The target was the small ribosomal subunit protein bS6 from Gammaproteobacteria.

Target sequence: MRHYEIVFLVHPDQSEQVSGMIERYTASIEAGEGKVHRMEDWGRRQLAYPINKIHKAHYILMNVECSQDVLDELNSTFRYNDAVLRSLVVRRDEAITAESPIMKIENADKADKEARERRNAAKAKADEAKAADDAAKAAAKAAEAPAEDVVEAAKSEGEE

Starting minibinder: QSALERIEELAEKYGLSPAEFMMVVLFGNDYLEKKGLKVPEVPIEDDMTSEEMAEAILEALENQ

This is the structural model for those sequences.
């Protein structure tokens, strides 16, 4: 068993197959008594330059522990699966389990954006509720004022 | 020293594994540029091995 870092790029038109591909590759590794230590789905991304006139790819990063036999099967799969545009395998001395720096930054940016949107939505809801409450209070006050004005006006005219 | 070993040493300077480094070079992520490494366009062909891709990346970096 050795540690490997694997990247594969999937044709963007085949992105829907990626979850199934990951499940099958994970199952193959585990059947060979290996382990997937990290899996990051980077999604569809613009390529820095086109590959076969394709400008985007679905990027997957995996850190695995597997036998040479299992790795050879995976490499064969990558080589002969038309959905896989490119693959990359680098041997490592140890497992990598920590979130990549790129995904850490991207996830933090997503979390910040979502937190801001939640605060804005909560504020908008609170402002809406306050406006509705203020309108209801104004309507109730306006209903009382016409009655008071009518009574007051009638009294003034009657005493005269 | 193999190209992948050289990529590993270079990637370590930016806090990346070799595969992470090569991924960043292959797509338009500004991580490396924010850390002061200008990322060149690297032509990658269908039949390149990981070692050949590493060599192509190193050559592109040396030429800029």
């Amino acid at each position: 068993m050795r540690h490997y870092e694997i990247v594969f790029l999937v044709h963007p038109d085949q992105s829907e197959q990626v979850s199934g591909m990951i499940e099958r590759y994970t199952a193959s590794i585990e059947a060979g008594e290996g382990k997937v230590h990290r899996m990051e789905d980077w999604g569809r991304r613009q390529l820095a330059y086109p590959i076969n006139k394709i400008h985007k790819a679905h990027y997957i990063l995996m850190n695995v522990e597997c036998s040479q036999d299992v790795l050879d099967e995976l490499n064969s799969t990558f080589r002969y699966n038309d959905a896989v545009l490119r693959s990359l395998v680098v041997r490592r001395d140890e497992a990598i389990t920590a979130e990549s720096p790129i995904m850490k930054i991207e996830n933090a940016d997503k979390a910040d954006k979502e937190a801001r949107e939640r605060r804005n939505a909560a504020k908008a809801k609170a402002d809406e509720a306050k406006a509705a409450d203020d309108a209801a209070k104004a309507a109730a006050k306006a209903a009382e004022a016409p009655a008071e004005d009518v009574v007051e006006a009638a009294k003034s005219e009657g005493e005269e | 020293q193999s190209a992948l070993e050289r990529i590993e040493e270079l990637a370590e300077k930016y806090g990346l594994s070799p595969a992470e480094f090569m991924m960043v070079v292959l797509f338009g992520n500004d991580y490396l540029e924010k850390k002061g490494l200008k990322v060149p366009e690297v032509p990658i062909e269908d039949d390149m091995t990981s070692e050949e891709m590493a060599e192509a990346i190193l050559e592109a970096l040396e030429n800029q």

All structures and effects on binding described here were predicted by computer, and none was measured at the bench.

The first round combined E8D and G28P in the starting binder, and the pair was predicted to be beneficial. In helix 1, Asp8 kept the salt bridge that glutamate had made with target Arg92. In the loop after helix 2, Gly28 had only grazed target Gln46 and Ala48, whereas proline rested against Ala48. Proline may have stiffened the loop, although neither mutation was tested alone. This design became the template, the base for further mutations.

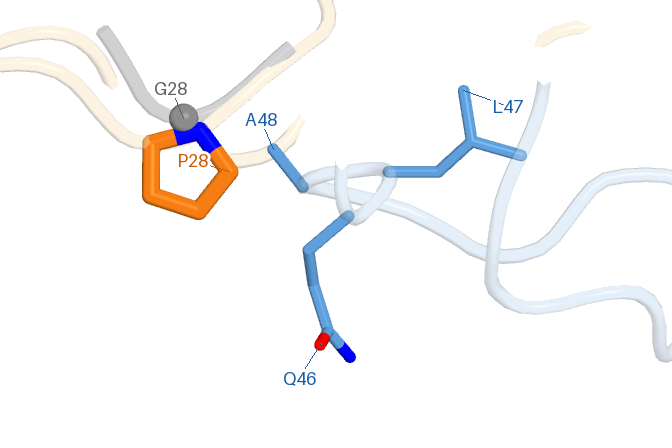
G28P beside target Gln46, Leu47 and Ala48, with the old side chain in gray, the new one in orange and target residues in blue. Only one of the repeated predictions is pictured each time, with dashes for its possible hydrogen bonds; some don't hold up in repeat predictions, and the text doesn't count them.

L4F in helix 1 and V25I in helix 2 together gave a large predicted loss. Position 4 stayed at the edge of target Val90, and position 25 had no consistent partner before or after. Elsewhere, binder Met53 left target Leu88, while binder Asp46 gained a backbone hydrogen bond to target Arg86. These contacts did not explain so large a loss, and the template was kept.

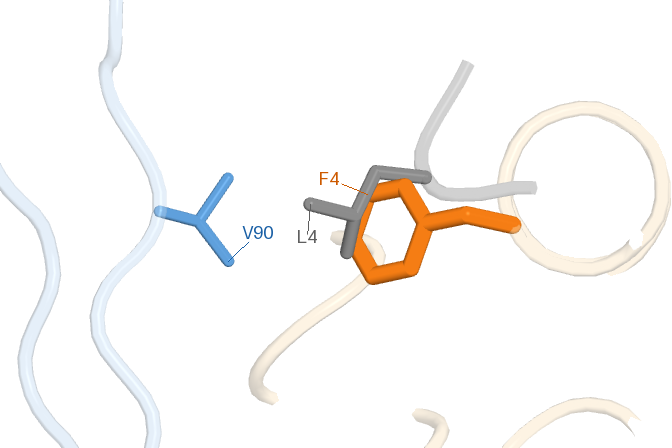
L4F near target Val90.

Y31A, in helix 3, was disfavored by the calculation and dropped. Tyr31 had lain across target Pro101, Ile102 and Ile105, a nonpolar helical patch suited to a broad ring. Alanine met target Glu106 instead, and the binder shifted. Despite some new contacts, binder Leu16 lost target Pro101, and binder Asp8 and Pro18 lost target Arg92. The ring probably helped hold the binder in register.

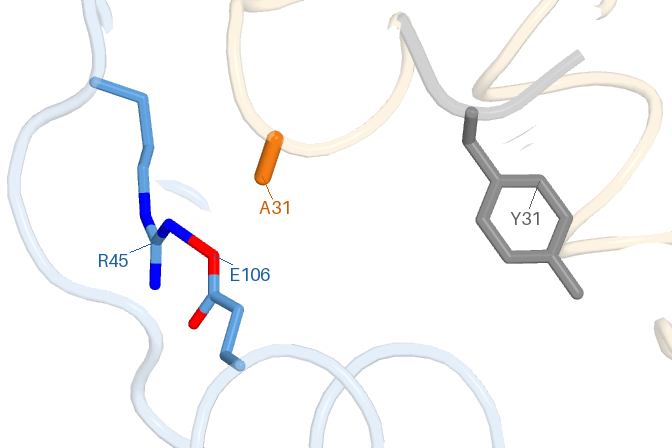
Y31A with target Arg45 and Glu106, the old binder superimposed on the new pose.

The next round tried F27L in the loop after helix 2, and it was predicted to be deleterious. Leucine reached the same target residues as phenylalanine: Trp42, Arg45 and Tyr59. Nearby, target Tyr49 traded binder Pro43 for Leu26. A flat ring may fit between aromatic side chains and an arginine better than a branched group does. Phe27 stayed.

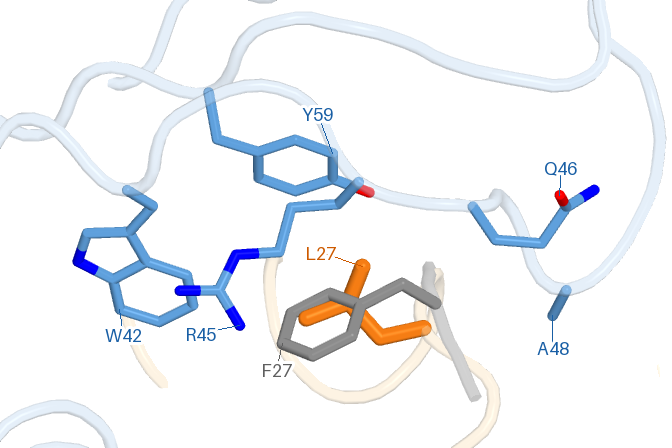
F27L among target Trp42, Arg45 and Tyr59.

F27R at the same position was strongly disfavored. The packing of Phe27 gave way to a complex that could not be modelled reliably. A plausible cause was the positive charge brought into a largely aromatic site, next to the target's own Arg45.

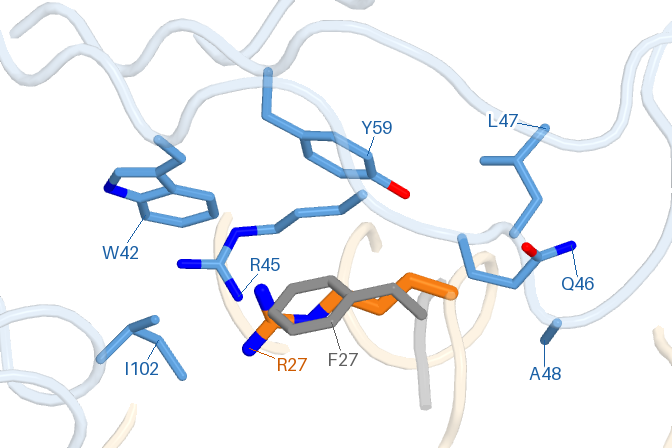
F27R with target Trp42, Arg45, Tyr59 and Ile102.

P28A brought a large predicted loss and was also discarded. Pro28 had leaned on target Ala48, but with alanine the binder's placement became uncertain. Such a response to a small change suggested that proline mattered for restricting the backbone as well as for its contact.

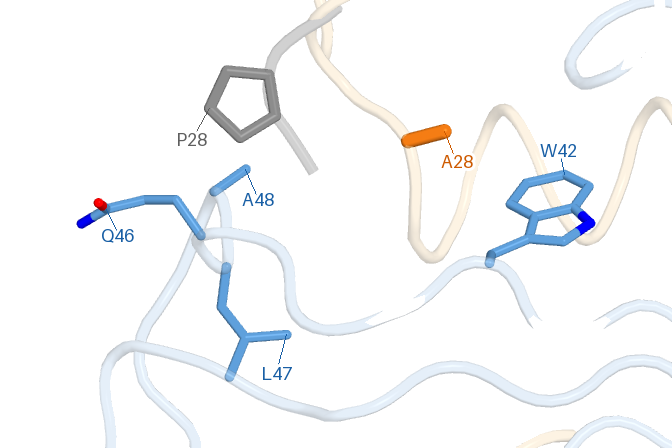
P28A superimposed on the earlier pose, near target Trp42, Gln46, Leu47 and Ala48.

P43Y and D46E, both in the long loop before helix 4, were together predicted to be neutral. Tyrosine lay against target Tyr49, as proline had. Asp46 had formed a hydrogen bond with target Asn52 and a salt bridge with target Arg86, and these were replaced by backbone hydrogen bonds from binder Glu46 and Met48 to Arg86. The polar exchanges may have balanced out, and the template was unchanged.

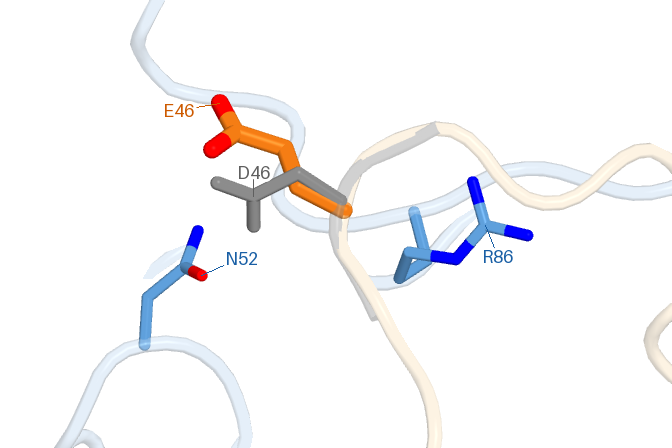
D46E beside target Asn52 and Arg86.

The calculation strongly disfavored L26I, at the end of helix 2. The backbone hydrogen bond to target Ala48 survived, but the side chain no longer rested on target Tyr59, and the long loop changed its contacts with target Tyr49. Isoleucine branches closer to the backbone, which may have spoiled both the reach and the helical fit. Leu26 was retained.

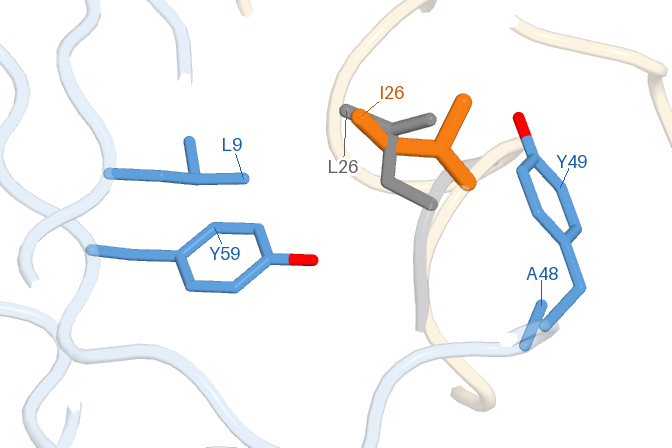
L26I with target Leu9, Ala48, Tyr49 and Tyr59.

P28V was predicted to be strongly deleterious, so proline remained. Valine contacted target Arg45 and Tyr59 in place of Ala48. Binder Met23, Pro43 and Ile44 lost their packing with target Leu61, Tyr49 and Arg86, respectively. A nonpolar side chain of similar size was apparently no substitute for the proline ring.

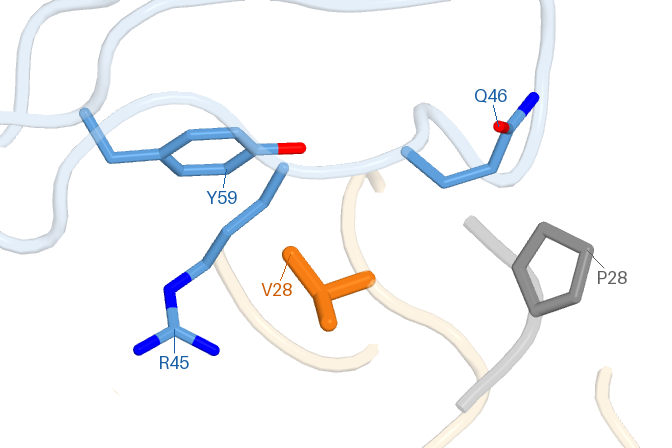
P28V with target Arg45, Gln46 and Tyr59, the old binder superimposed on the new pose.

Pairing M23F in helix 2 with P43I in the long loop produced a predicted gain. Met23 had touched target Val7, Trp42, Tyr59 and Leu61. Phenylalanine kept Val7 and Tyr59, exchanged the others for Leu9, Arg86, Ser87 and Leu88, and added a backbone hydrogen bond to Tyr59. A rigid ring plausibly covered this largely nonpolar sheet surface better than a flexible chain. Ile43 only brushed target Tyr49 and Pro50, and binder Asp8 lost its salt bridge to target Arg92. Both mutations entered the template.

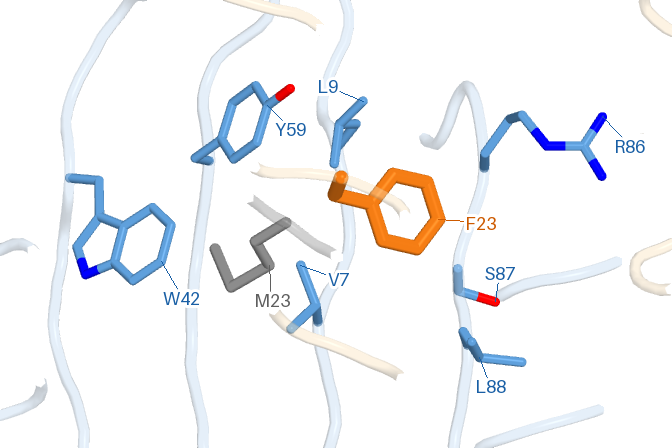
M23F among target Val7, Leu9, Trp42, Tyr59, Arg86, Ser87 and Leu88.

K34E, a charge reversal in helix 3, was predicted to be neutral and was not adopted. The salt bridge to target Asp109 disappeared, while contact with target Ile105 persisted. Exposed salt bridges often contribute little because water competes for the charges, and the methylene groups of either side chain could presumably serve against Ile105.

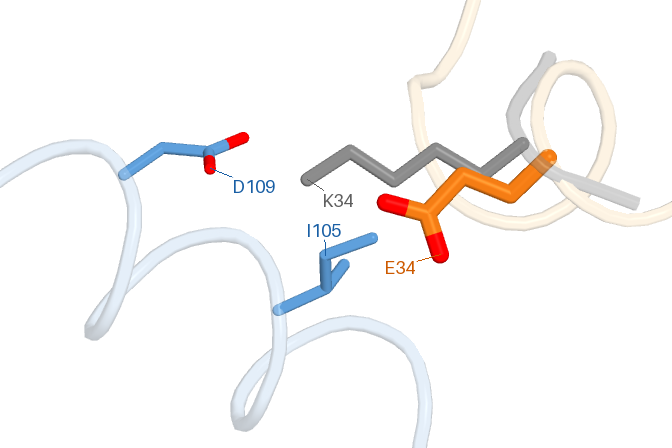
K34E next to target Ile105 and Asp109.

For D30Y with Y31V, in the same helix, the result was a large predicted loss. Asp30 had sat close to the like charge of target Asp109, and Tyr31 had covered target Pro101, Ile102 and Ile105. The variant had no dependable docking geometry and was set aside. Losing the ring at position 31 would fit the Y31A result, but the effect of D30Y could not be separated.

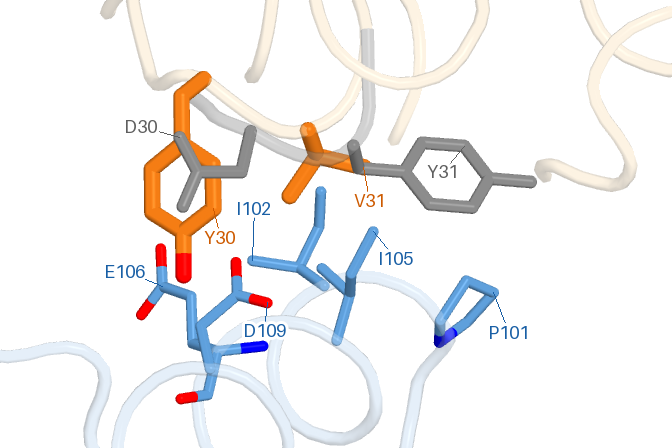
D30Y and Y31V superimposed on the earlier pose, with target Pro101, Ile102, Ile105, Glu106 and Asp109.

A round combining P28K and D46S was strongly disfavored. Where proline had made only light contact in this template, Lys28 packed against target Gln46 and Ala48 and formed a backbone hydrogen bond with Gln46. Ser46 gave up the hydrogen bonds to target Asn52 and scarcely reached target Arg86. Binder Phe23 also lost its bond to target Tyr59, and binder Phe27 lost target Trp42. The new contacts apparently did not repay these disturbances, and neither mutation was kept.

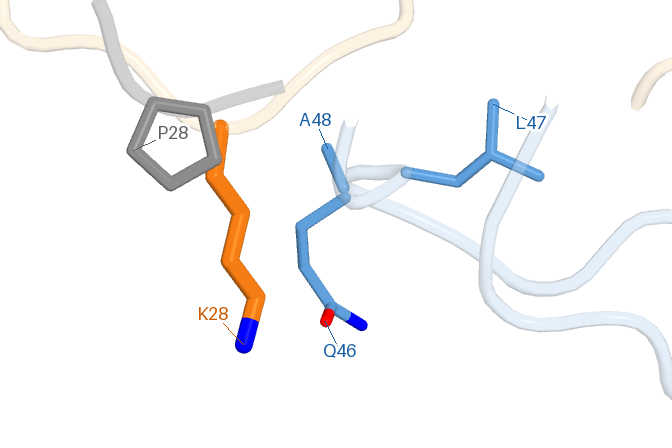
P28K beside target Gln46, Leu47 and Ala48.

F27A was predicted to be strongly deleterious and was rejected. Without the ring that had met target Trp42, Arg45 and Tyr59, the binder could not be placed with confidence. Alongside leucine and arginine, alanine suggested that this site needed nonpolar bulk, preferably aromatic.

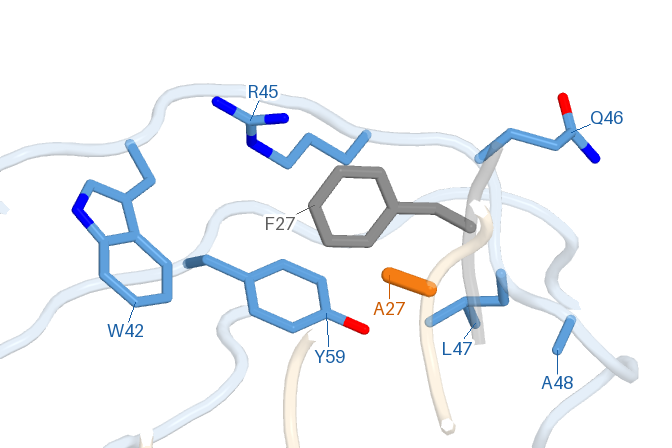
F27A facing target Trp42, Arg45 and Tyr59.

I43P, which restored the starting residue, was favored by the calculation and joined the template. Proline again settled against target Tyr49, which isoleucine had hardly reached, although a few contacts elsewhere were lost. Proline rings often stack well on aromatic faces, which may explain the gain. The design now differed from the first round's only by M23F, so phenylalanine could be credited with a predicted benefit that had masked the cost of P43I.

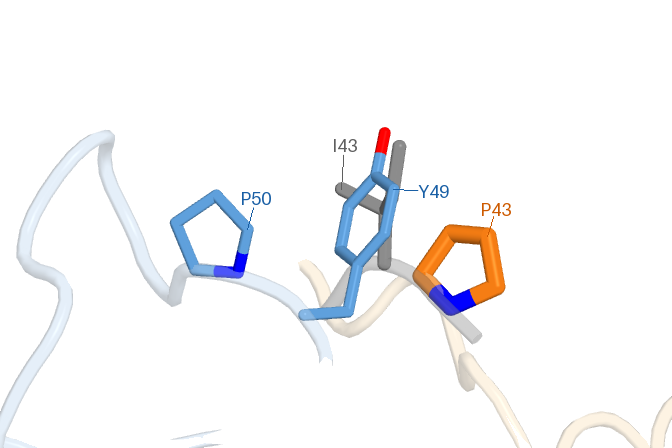
I43P near target Tyr49 and Pro50.

K34N in helix 3 and E41M in the long loop led to a large predicted loss. Asn34 held neither Ile105 nor Asp109 of the target, while Met41 lay on target Tyr49 as glutamate had. Binder Phe23 gained target Trp42 but lost Arg86, Ser87 and its bond to Tyr59. Given the neutral K34E result, losing Ile105 seemed likelier to matter than losing the salt bridge, though E41M could also have been responsible. The template stood.

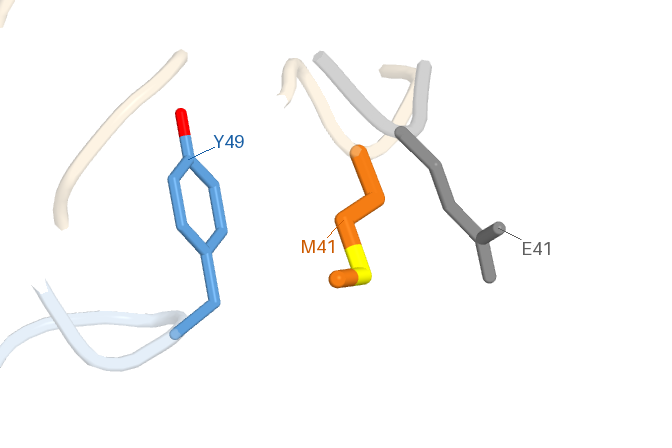
E41M with target Tyr49, the old binder superimposed on the new pose.

P28A was tried again, now alongside Phe23, and was strongly disfavored. The proline's contact with target Ala48 once more gave way to an uncertain complex. The changed packing at position 23 evidently did not make up for the shape that proline probably gave this loop.

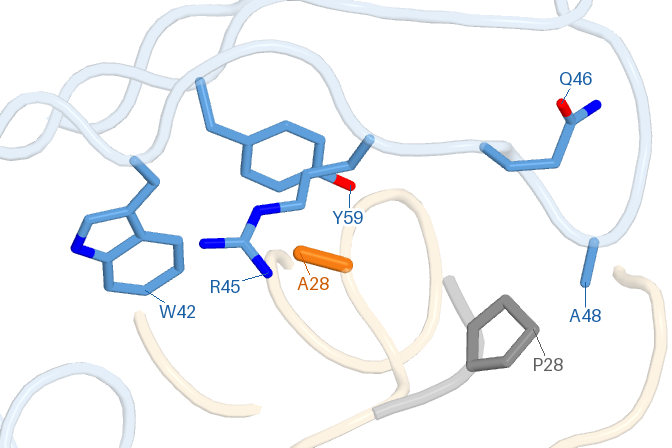
P28A superimposed on the earlier pose, with target Trp42, Arg45, Gln46, Ala48 and Tyr59.

The best design was the template left by I43P. It carried E8D, M23F and G28P, had a confidently modelled interface, and showed a large predicted gain over the start.

Final minibinder: QSALERIDELAEKYGLSPAEFMFVVLFPNDYLEKKGLKVPEVPIEDDMTSEEMAEAILEALENQ

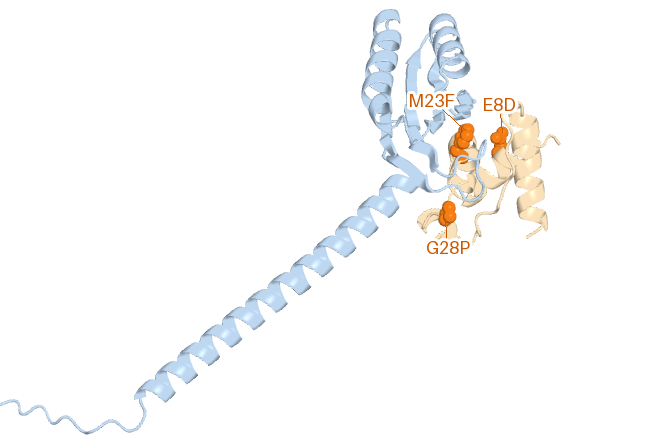
The final complex, with the target in pale blue, the binder in pale orange and the side chains from E8D, M23F and G28P as orange spheres.

Against this target, the predictions favored a binder built around aromatic side chains: Phe23 on the sheet at target Val7, Leu9, Tyr59 and Leu88, Phe27 against target Trp42, Arg45 and Tyr59, and Tyr31 across target Pro101, Ile102 and Ile105. Around that core, they preferred leucine to isoleucine at binder position 26, proline at 28 beside target Ala48, and proline to isoleucine at 43 against target Tyr49.

Polar contacts appeared more negotiable. The salt bridges from binder positions 8, 34 and 46 could each be lost in a design with no net predicted cost, while the links from binder Ser17 to target Glu5 and from binder Glu20 to target Arg38 went untested. The calculations argued against shrinking the rings at 27 or 31, placing a positive charge at 27, branching next to the backbone at 26, and replacing Pro28, even when the substitute made new contacts of its own.